The target is a CENP-V/GFA domain-containing protein from the Agaricomycetes, a class of fungi. Its binding site spans the N-terminal segment, a threonine-rich surface of beta strands, and neighbouring loops and helices. The binder is a nanobody of 117 residues. Nothing described here has been made or tested in a laboratory: all structures and binding effects are predictions.

Target sequence: MTIKPITGHCLCGKVSYTIDAEHRGAGICHCEPCRRGSGAVYSLVIVVPRNSVTITGPSKEYLTDADSGKPAHRIFCPNCGSQIANNPDSDTSVTFIKAGTLDAEIRNTLKPEFEVYTDFRLPYINATYGEQYKRGKN

Starting nanobody: QVQLQESGGGLVQPGGSLRLSCAASGSISGADLVGWYRQAPGKQREPVAISVPGGRLMYAEPVKGRFTISRDNAQNKVYLQMNSLKPEDTAVYYCWLKLAGTSRESWGQGTQVTVSS

Here is the predicted structure of the unmutated complex.
Amino acid sequence: MTIKPITGHCLCGKVSYTIDAEHRGAGICHCEPCRRGSGAVYSLVIVVPRNSVTITGPSKEYLTDADSGKPAHRIFCPNCGSQIANNPDSDTSVTFIKAGTLDAEIRNTLKPEFEVYTDFRLPYINATYGEQYKRGKN
Amino acid sequence: QVQLQESGGGLVQPGGSLRLSCAASGSISGADLVGWYRQAPGKQREPVAISVPGGRLMYAEPVKGRFTISRDNAQNKVYLQMNSLKPEDTAVYYCWLKLAGTSRESWGQGTQVTVSS
């Protein structure tokens, strides 16, 4: 496989990132913090090793309580508001990258393989993708 | 628009060494990605070595331990030291730059490396 890293950036470009590992899949989260944080009716992410991510630029983080009972660190650009990533304390080995911030080469080819917190899926969202989890995985 | 110019290619015997240089017409920051790709006859262009933000260096498996990428951001230069060269390293080598915060990629015109006895 290629050694070209996965890259992406916020709307204004001031915050960018590189991921020097293959992603472990794409998924959808229906939880309330993901909806509120992104302003979308669900959040589509890729799962990557925490240690593979380097974020560059003037990002900030917002700490939210998560349904798991452990907080999540939501990384965003304070200039343009884009949400970049979610670093959950429930699993410190991974980062969830907001798929909308990925460069088009990767973003446009994603195939969502799982959905989490499907108990909270809004009733007008009819399509389902992959494995379904009522709450978090496991 | 950043322009890239490679130098240092040539003909070398197996086991030899070459050092490729790439000069950029504009500033390279620590947030930018720089690297070297190669394209052998009849094959697709492939990444060989990439320097990513944070000082991490990524190498394609066939060149690990033999090639070393380095960058001099103050001089806007990127280098590829190629040691223990093999005939299968014969290719056109391209300097590559990806500007942080954009989808823009820049490519040099390429420099030929030929490893032959």
């Amino acid at each position: 496989m290629t050694i070209k890293p996965i890259t992406g950036h916020c709307l204004c470009g001031k915050v960018s990132y590189t991921i020097d590992a293959e992603h472990r899949g794409a998924g959808i989260c229906h939880c309330e913090p993901c909806r509120r944080g992104s302003g979308a009716v669900y959040s589509l992410v890729i799962v990557v090793p925490r240690n593979s991510v380097t974020i560059t630029g003037p990002s900030k983080e917002y700490l939210t309580d998560a349904d798991s009972g452990k907080p999540a660190h939501r990384i965003f650009c304070p200039n343009c508001g884009s949400q970049i990533a979610n670093n959950p304390d429930s699993d410190t080995s991974v980062t969830f990258i907001k798929a909308g911030t990925l460069d088009a080469e990767i973003r446009n080819t994603l195939k969502p393989e799982f959905e989490v917190y499907t108990d909270f899926r809004l009733p007008y969202i009819n399509a389902t993708y992959g494995e379904q989890y009522k709450r978090g995985k496991n | 628009q950043v322009q890239l110019q490679e130098s240092g290619g040539g003909l070398v015997q197996p086991g030899g060494s070459l050092r490729l240089s790439c000069a950029a017409s504009g500033s390279i920051s620590g947030a930018d990605l720089v690297g070297w790709y190669r394209q052998a006859p009849g094959k697709q262009r492939e990444p060989v070595a990439i320097s990513v933000p944070g000082g991490r260096l990524m190498y394609a498996e066939p060149v690990k331990g033999r090639f070393t990428i380095s960058r001099d951001n103050a001089q806007n230069k990127v280098y590829l030291q190629m040691n223990s060269l093999k005939p299968e390293d014969t290719a056109v080598y391209y300097c590559w730059l990806k500007l942080a915060g954009t989808s823009r990629e820049s490519w040099g015109q390429g420099t030929q490396v030929t490893v032959s006895s």

Residues are numbered sequentially along each chain, without an antibody numbering scheme. At the start, the nanobody's first binding loop, CDR1, places Ala31 on target Thr56 and Leu33 on target Pro5, Thr7 and Thr18. Framework Pro47 joins Ile50 and Met58 of CDR2 in covering the target's N-terminal segment, while binder Arg56 forms a salt bridge with target Asp20. In CDR3, Lys98 pairs with target Asp103, and the backbone of Gly101 hydrogen-bonds to target His9.

Each step makes one or more replacements in the parent, meaning the best nanobody so far, and is judged against it.

## Step 1: Position 98

As a result of p.Lys98Arg, predicted affinity falls sharply. The parent's lysine lies against target Thr7 and forms a salt bridge with target Asp103. Arginine keeps the threonine contact but loses the bridge, and CDR1 loses packing on target Thr7 and Thr56. New contacts from binder Pro53 and Ser103 do not compensate. Since the charge is unchanged, the longer, broader side chain probably fits poorly. The parent stays.

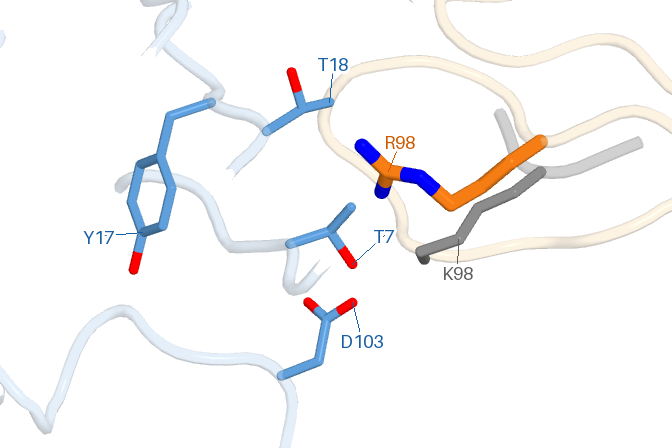
The p.Lys98Arg replacement, with the old side chain in gray, the new one in orange, and target Thr7, Tyr17, Thr18 and Asp103 in blue. The close-ups each come from a single predicted structure, whose polar contacts are dashed; the text goes by what most predictions agree on, which may be fewer bonds.

## Step 2: Positions 53 and 101

With p.Pro53Phe and p.Gly101Leu in place, the target is predicted to be engaged far worse than by the parent. Beforehand, binder Pro53 rests on target Thr18, and the Gly101 backbone bonds to target His9. Afterwards, the nanobody cannot be placed reliably on the target. Proline and glycine both influence loop shape, so either replacement could be disruptive. Both are dropped.

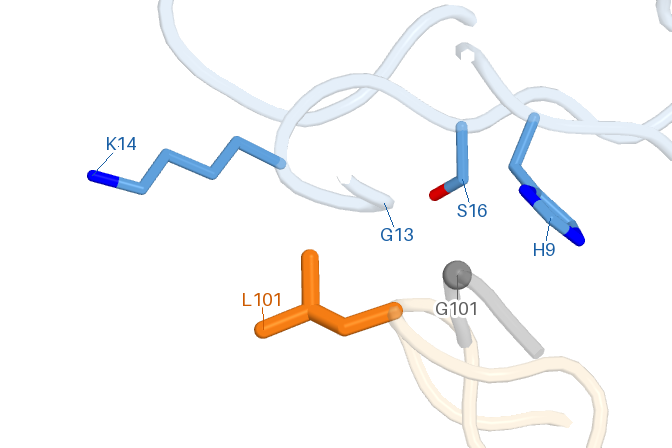
The p.Gly101Leu replacement near target His9, Gly13, Lys14 and Ser16.

## Step 3: Position 104

What p.Arg104Glu does to modelled binding is essentially nothing. Neither side chain at this CDR3 position makes a lasting contact with the target, which may be why reversing the charge is tolerated. Binder Trp96 loses its packing against target Lys4 at no apparent cost. The parent is retained.

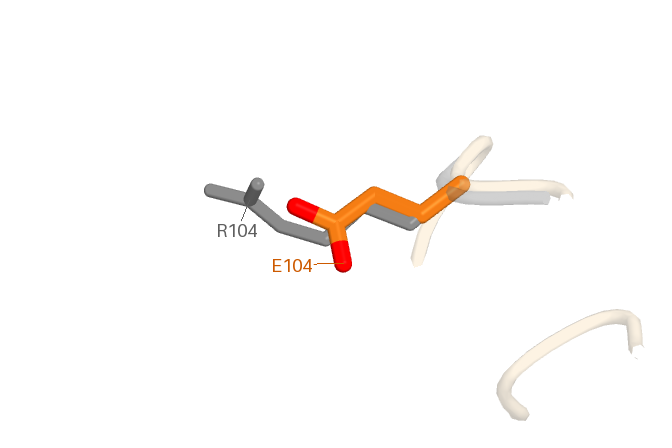
The p.Arg104Glu replacement, with no target residue close enough to draw.

## Step 4: Positions 96 and 98

I'd call p.Trp96Leu with p.Lys98Leu a heavy loser for predicted binding. In the parent, Trp96 leans on target Lys4, while Lys98 reaches target Thr7 and Asp103. The variant has no dependable bound arrangement. Leucine offers neither a broad aromatic face nor a positive charge, although their separate importance cannot be judged here. Neither replacement is kept.

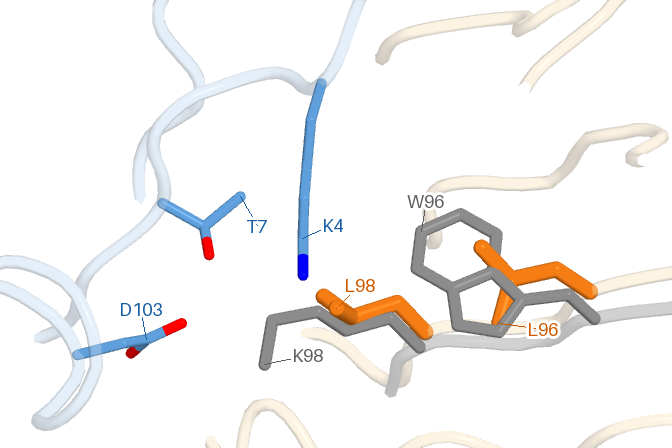
The p.Trp96Leu and p.Lys98Leu replacements with target Lys4, Thr7 and Asp103.

## Step 5: Position 58

With p.Met58Arg applied, binding is expected to be maintained. Methionine in CDR2 lies across target Ile3, Pro5 and Asp20. Arginine gives up Pro5 but adds a salt bridge to Asp20, and binder Ser103 gains a hydrogen bond to target Asp103. The polar gains may simply offset the lost packing. Met58 stays.

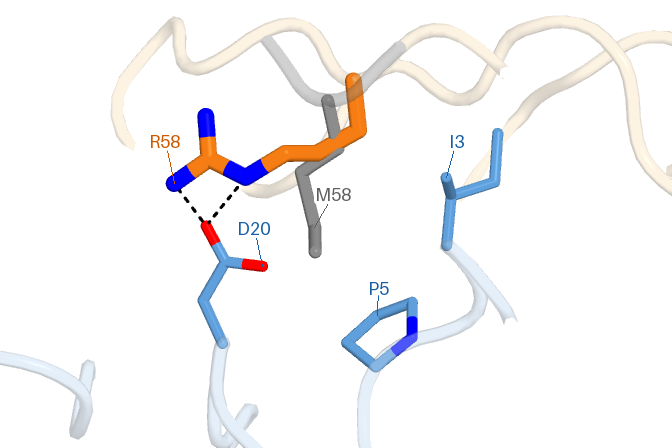
The p.Met58Arg replacement beside target Ile3, Pro5 and Asp20.

## Step 6: Position 33

The p.Leu33Val variant is predicted to bind more strongly. Leucine in CDR1 presses against target Pro5, Thr7 and Thr18, whereas the shorter valine only grazes them. The contacts alone do not explain the gain. One possibility is that leucine crowds this surface, and removing a carbon lets the surrounding interface settle. This variant becomes the parent.

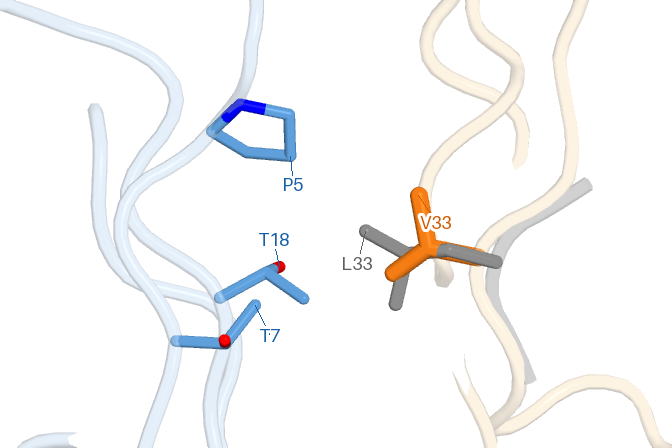
The p.Leu33Val replacement facing target Pro5, Thr7 and Thr18.

## Step 7: Position 103

Following p.Ser103Gly, computed affinity holds. The CDR3 serine only brushes target His9, and glycine has similarly faint contact with target His9 and Asp103. Binder Lys98 also comes near the like-charged target Lys4. The serine hydroxyl seems to contribute little in this parent, but removing it brings no advantage, so Ser103 remains.

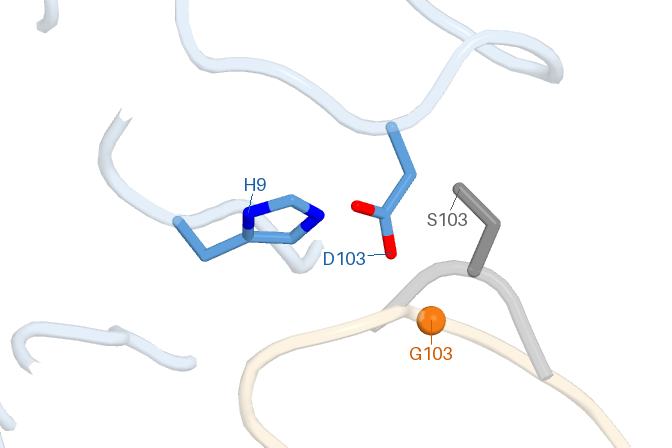
The p.Ser103Gly replacement near target His9 and Asp103.

## Step 8: Positions 101 and 104

With p.Gly101Ser and p.Arg104Glu in place, modelled engagement of the target is better than the parent's. Gly101 in this parent merely skims target His9, Gly13 and Ser16. Ser101 makes a backbone hydrogen bond to His9 and rests on Gly13, while position 104 still has no stable contact. Elsewhere, binder Val52 gains packing on target Thr18 and binder Ser103 bonds to His9, although binder Pro47 leaves target Thr2 and binder Lys98 approaches target Lys4.

Because p.Arg104Glu alone is neutral on an earlier parent, serine is the likelier contributor, perhaps by making CDR3 less flexible. Both replacements pass into the new parent.

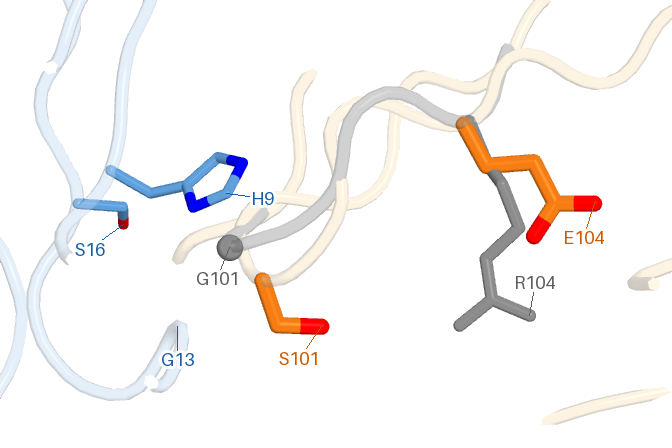
The p.Gly101Ser and p.Arg104Glu replacements with target His9, Gly13 and Ser16.

## Step 9: Position 52

What p.Val52Leu does to predicted binding is improve it. Valine in CDR2 already touches target Pro5 and Thr18, and leucine keeps both while extending to target Asp20. The extra reach plausibly fills space along this patch. Target Lys4 meanwhile loses both its unfavourable proximity to binder Lys98 and its salt bridge with binder Glu105. Leu52 is carried forward.

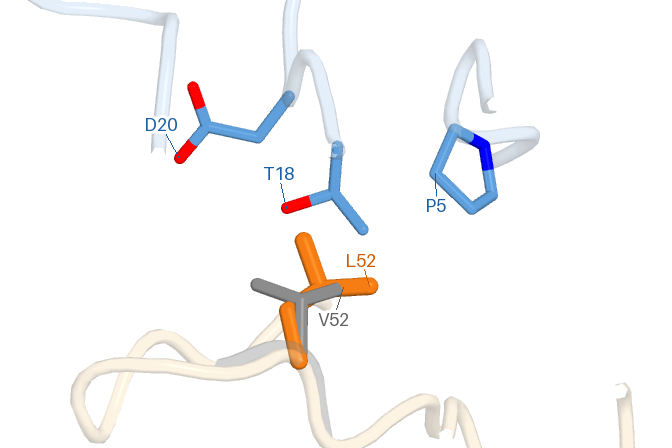
The p.Val52Leu replacement beside target Pro5, Thr18 and Asp20.

## Step 10: Position 101

I'd call p.Ser101Arg neutral for computed binding. Arginine preserves serine's backbone hydrogen bond to target His9 and its packing against target Gly13. It adds a hydrogen bond to the backbone of target Cys12, whose benefit may be cancelled by the cost of ordering a long side chain. The parent keeps Ser101.

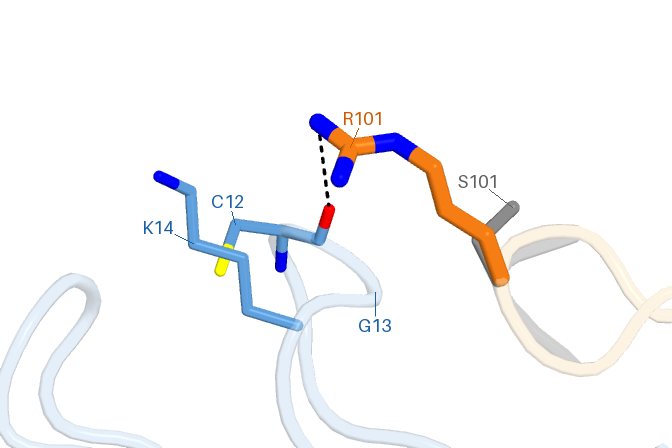
The p.Ser101Arg replacement near target Cys12, Gly13 and Lys14.

## Step 11: Position 58

With p.Met58Phe applied, binding is expected to be greatly reduced. Methionine's contacts with target Ile3, Pro5 and Asp20 disappear, phenylalanine finds no steady partner, and binder Ile50 also loses Ile3. Since arginine is tolerated here, a flexible, slender chain seems to matter more than hydrophobicity alone. The replacement is discarded.

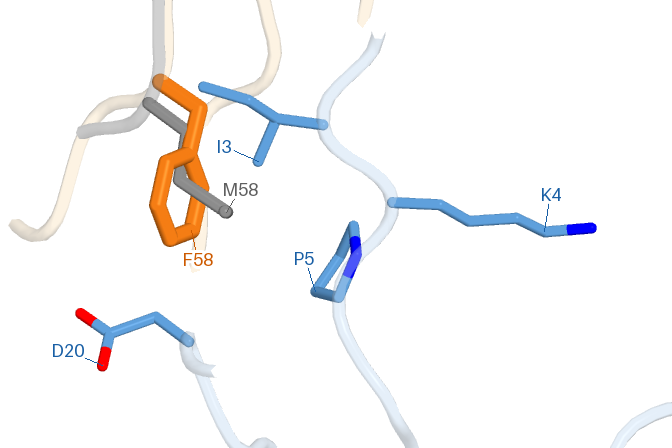
The p.Met58Phe replacement with target Ile3, Lys4, Pro5 and Asp20.

## Step 12: Position 101

The p.Ser101Asp variant is predicted to bind about as strongly as the parent. Like serine, aspartate bonds through its backbone to target His9 and lies against target Gly13. Neutral, positive and negative side chains thus fare alike, suggesting that the backbone does most of the work here. Ser101 stays.

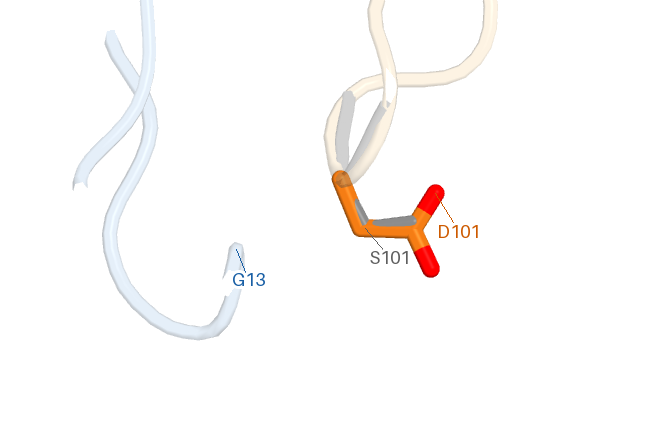
The p.Ser101Asp replacement next to target Gly13.

## Step 13: Positions 53 and 98

As a result of p.Pro53Ala and p.Lys98Tyr, modelled affinity drops steeply. Proline's packing on target Thr18 gives way to glancing alanine contacts with target Thr18, Thr54 and Thr56. Tyrosine touches and hydrogen-bonds to target Thr7 and Asp103, lysine's partners, but cannot reproduce the salt bridge. Binder Ser101 also loses its bond to target His9. The missing bridge echoes step 1, though alanine may share the blame. Both replacements are rejected.

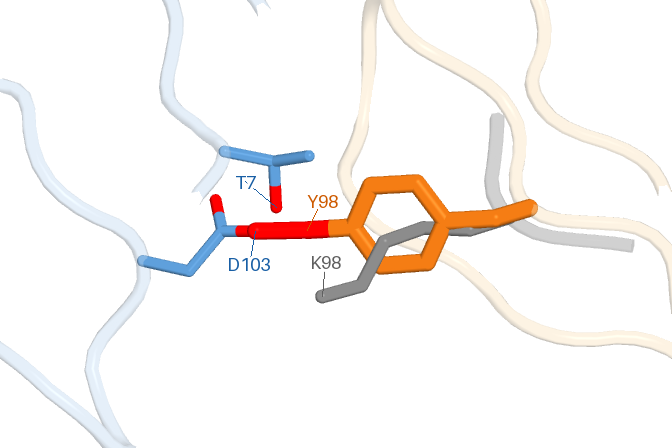
The p.Lys98Tyr replacement with target Thr7 and Asp103.

## Step 14: Positions 50 and 100

With p.Ile50Tyr and p.Ala100Met in place, the nanobody is expected to engage the target about as well as the parent does. Tyrosine retains isoleucine's contacts with target Ile3 and Pro5 and adds target Lys4. In CDR3, alanine hardly reaches target His9 and Ser16, whereas methionine settles against target Thr7 and Ser16. The added contact brings no net gain, and the parent is unchanged.

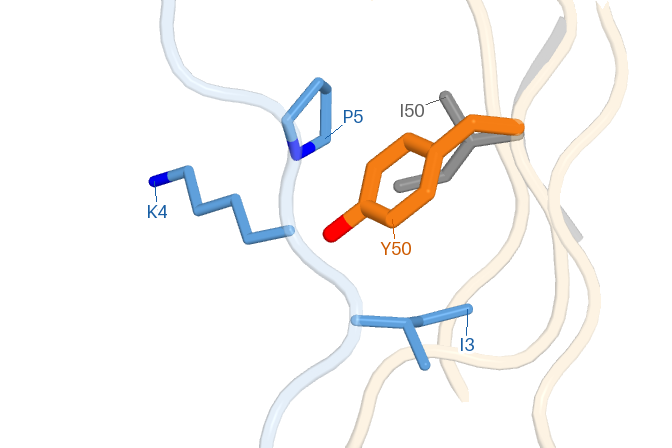
The p.Ile50Tyr replacement beside target Ile3, Lys4 and Pro5.

## Step 15: Position 50

The p.Ile50Leu variant does essentially nothing to predicted binding. Both isomers cover target Ile3 and Pro5. Together with the tyrosine variant, this suggests that the patch accepts a sizeable nonpolar surface without demanding an exact shape. Ile50 is retained.

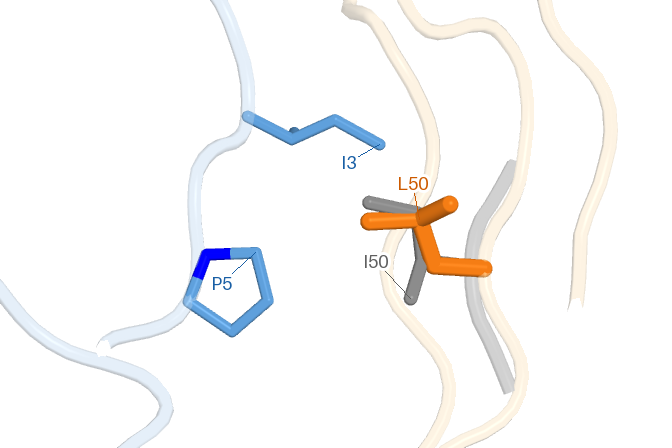
The p.Ile50Leu replacement facing target Ile3 and Pro5.

## Step 16: Positions 31 and 102

I'd call p.Ala31Leu with p.Thr102Ser a loser for modelled binding. Leucine sits on target Thr56 as alanine does, and serine, like threonine, only brushes target His9. These unchanged contacts leave the decline unexplained. Neither replacement goes forward.

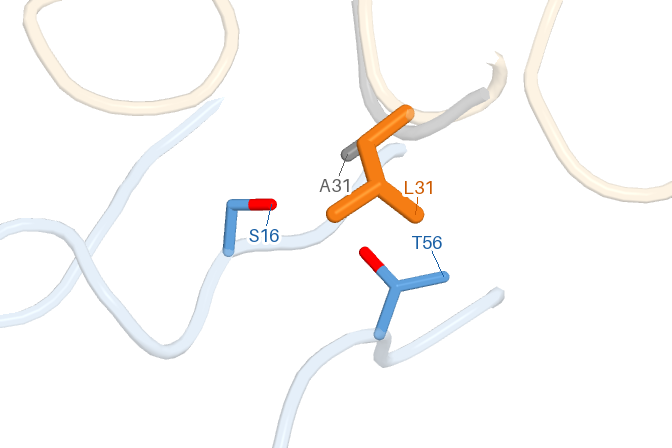
The p.Ala31Leu replacement near target Ser16 and Thr56.

## Step 17: Positions 54 and 102

With p.Gly54Asn and p.Thr102Ser applied, computed binding is maintained. The CDR2 glycine has no lasting target contact, whereas asparagine reaches target Thr54. Binder position 102 again only skims target His9. Because p.Thr102Ser appears here without a net penalty, Leu31 is the likelier cause of the decline in step 16, perhaps through its bulk. The parent stands.

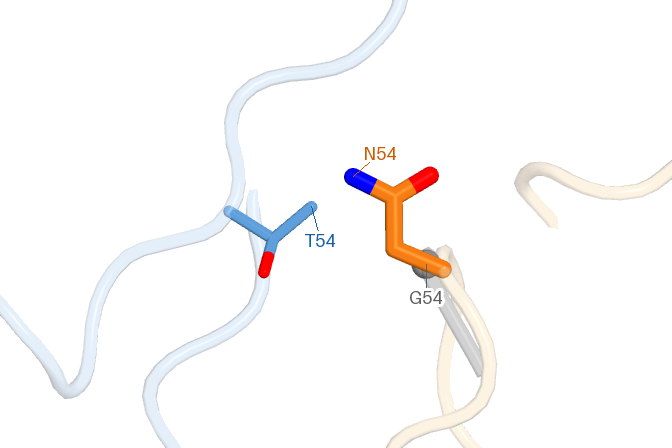
The p.Gly54Asn replacement next to target Thr54.

## The resulting design and what the target favors

The best design is the parent established in step 9, carrying p.Leu33Val, p.Val52Leu, p.Gly101Ser and p.Arg104Glu. It is predicted to bind far better than the starting nanobody, and its interface is modelled with confidence.

Final nanobody: QVQLQESGGGLVQPGGSLRLSCAASGSISGADVVGWYRQAPGKQREPVAISLPGGRLMYAEPVKGRFTISRDNAQNKVYLQMNSLKPEDTAVYYCWLKLASTSEESWGQGTQVTVSS

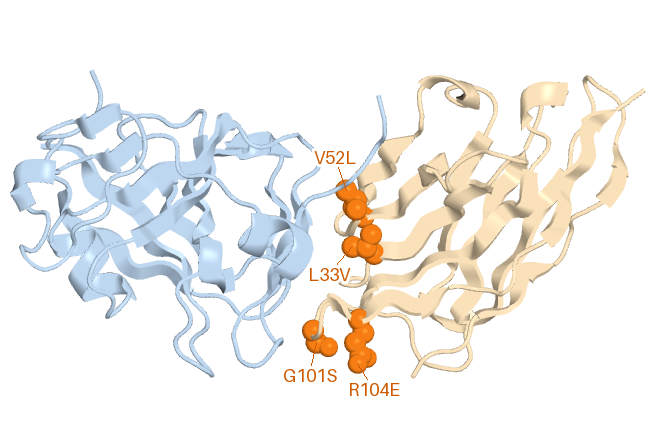
The whole final complex, with the target in pale blue, the binder in pale orange, and side chains that differ from the start as orange spheres.

The predictions favor well-fitted nonpolar cover over target Ile3, Pro5 and Thr18, supplied by binder Pro47, Ile50, Leu52, Pro53 and Met58. Size preferences are local: leucine beats valine at binder position 52, valine beats leucine at 33, and position 50 is more forgiving. Position 58 appears to need a flexible chain such as methionine or arginine.

Around this patch, they favor positive partners for the target's aspartates. Binder Lys98 bridges to target Asp103 and hydrogen-bonds to target Thr7, and every variant that replaces it fares far worse. Binder Arg56 pairs with target Asp20 and bonds to target Asn51 and Thr54, though no step probes its importance. Target His9 takes hydrogen bonds from binder Ser103 and from the backbone at position 101, where serine, arginine and aspartate serve about equally.

The clearest things to avoid in the binder are replacing Lys98, even with arginine, and putting phenylalanine at position 58. Evidence from paired replacements also advises keeping Pro53 and a small residue at position 31. Throughout, the predictions favor side chains that suit the local space and charge over those that merely add contact.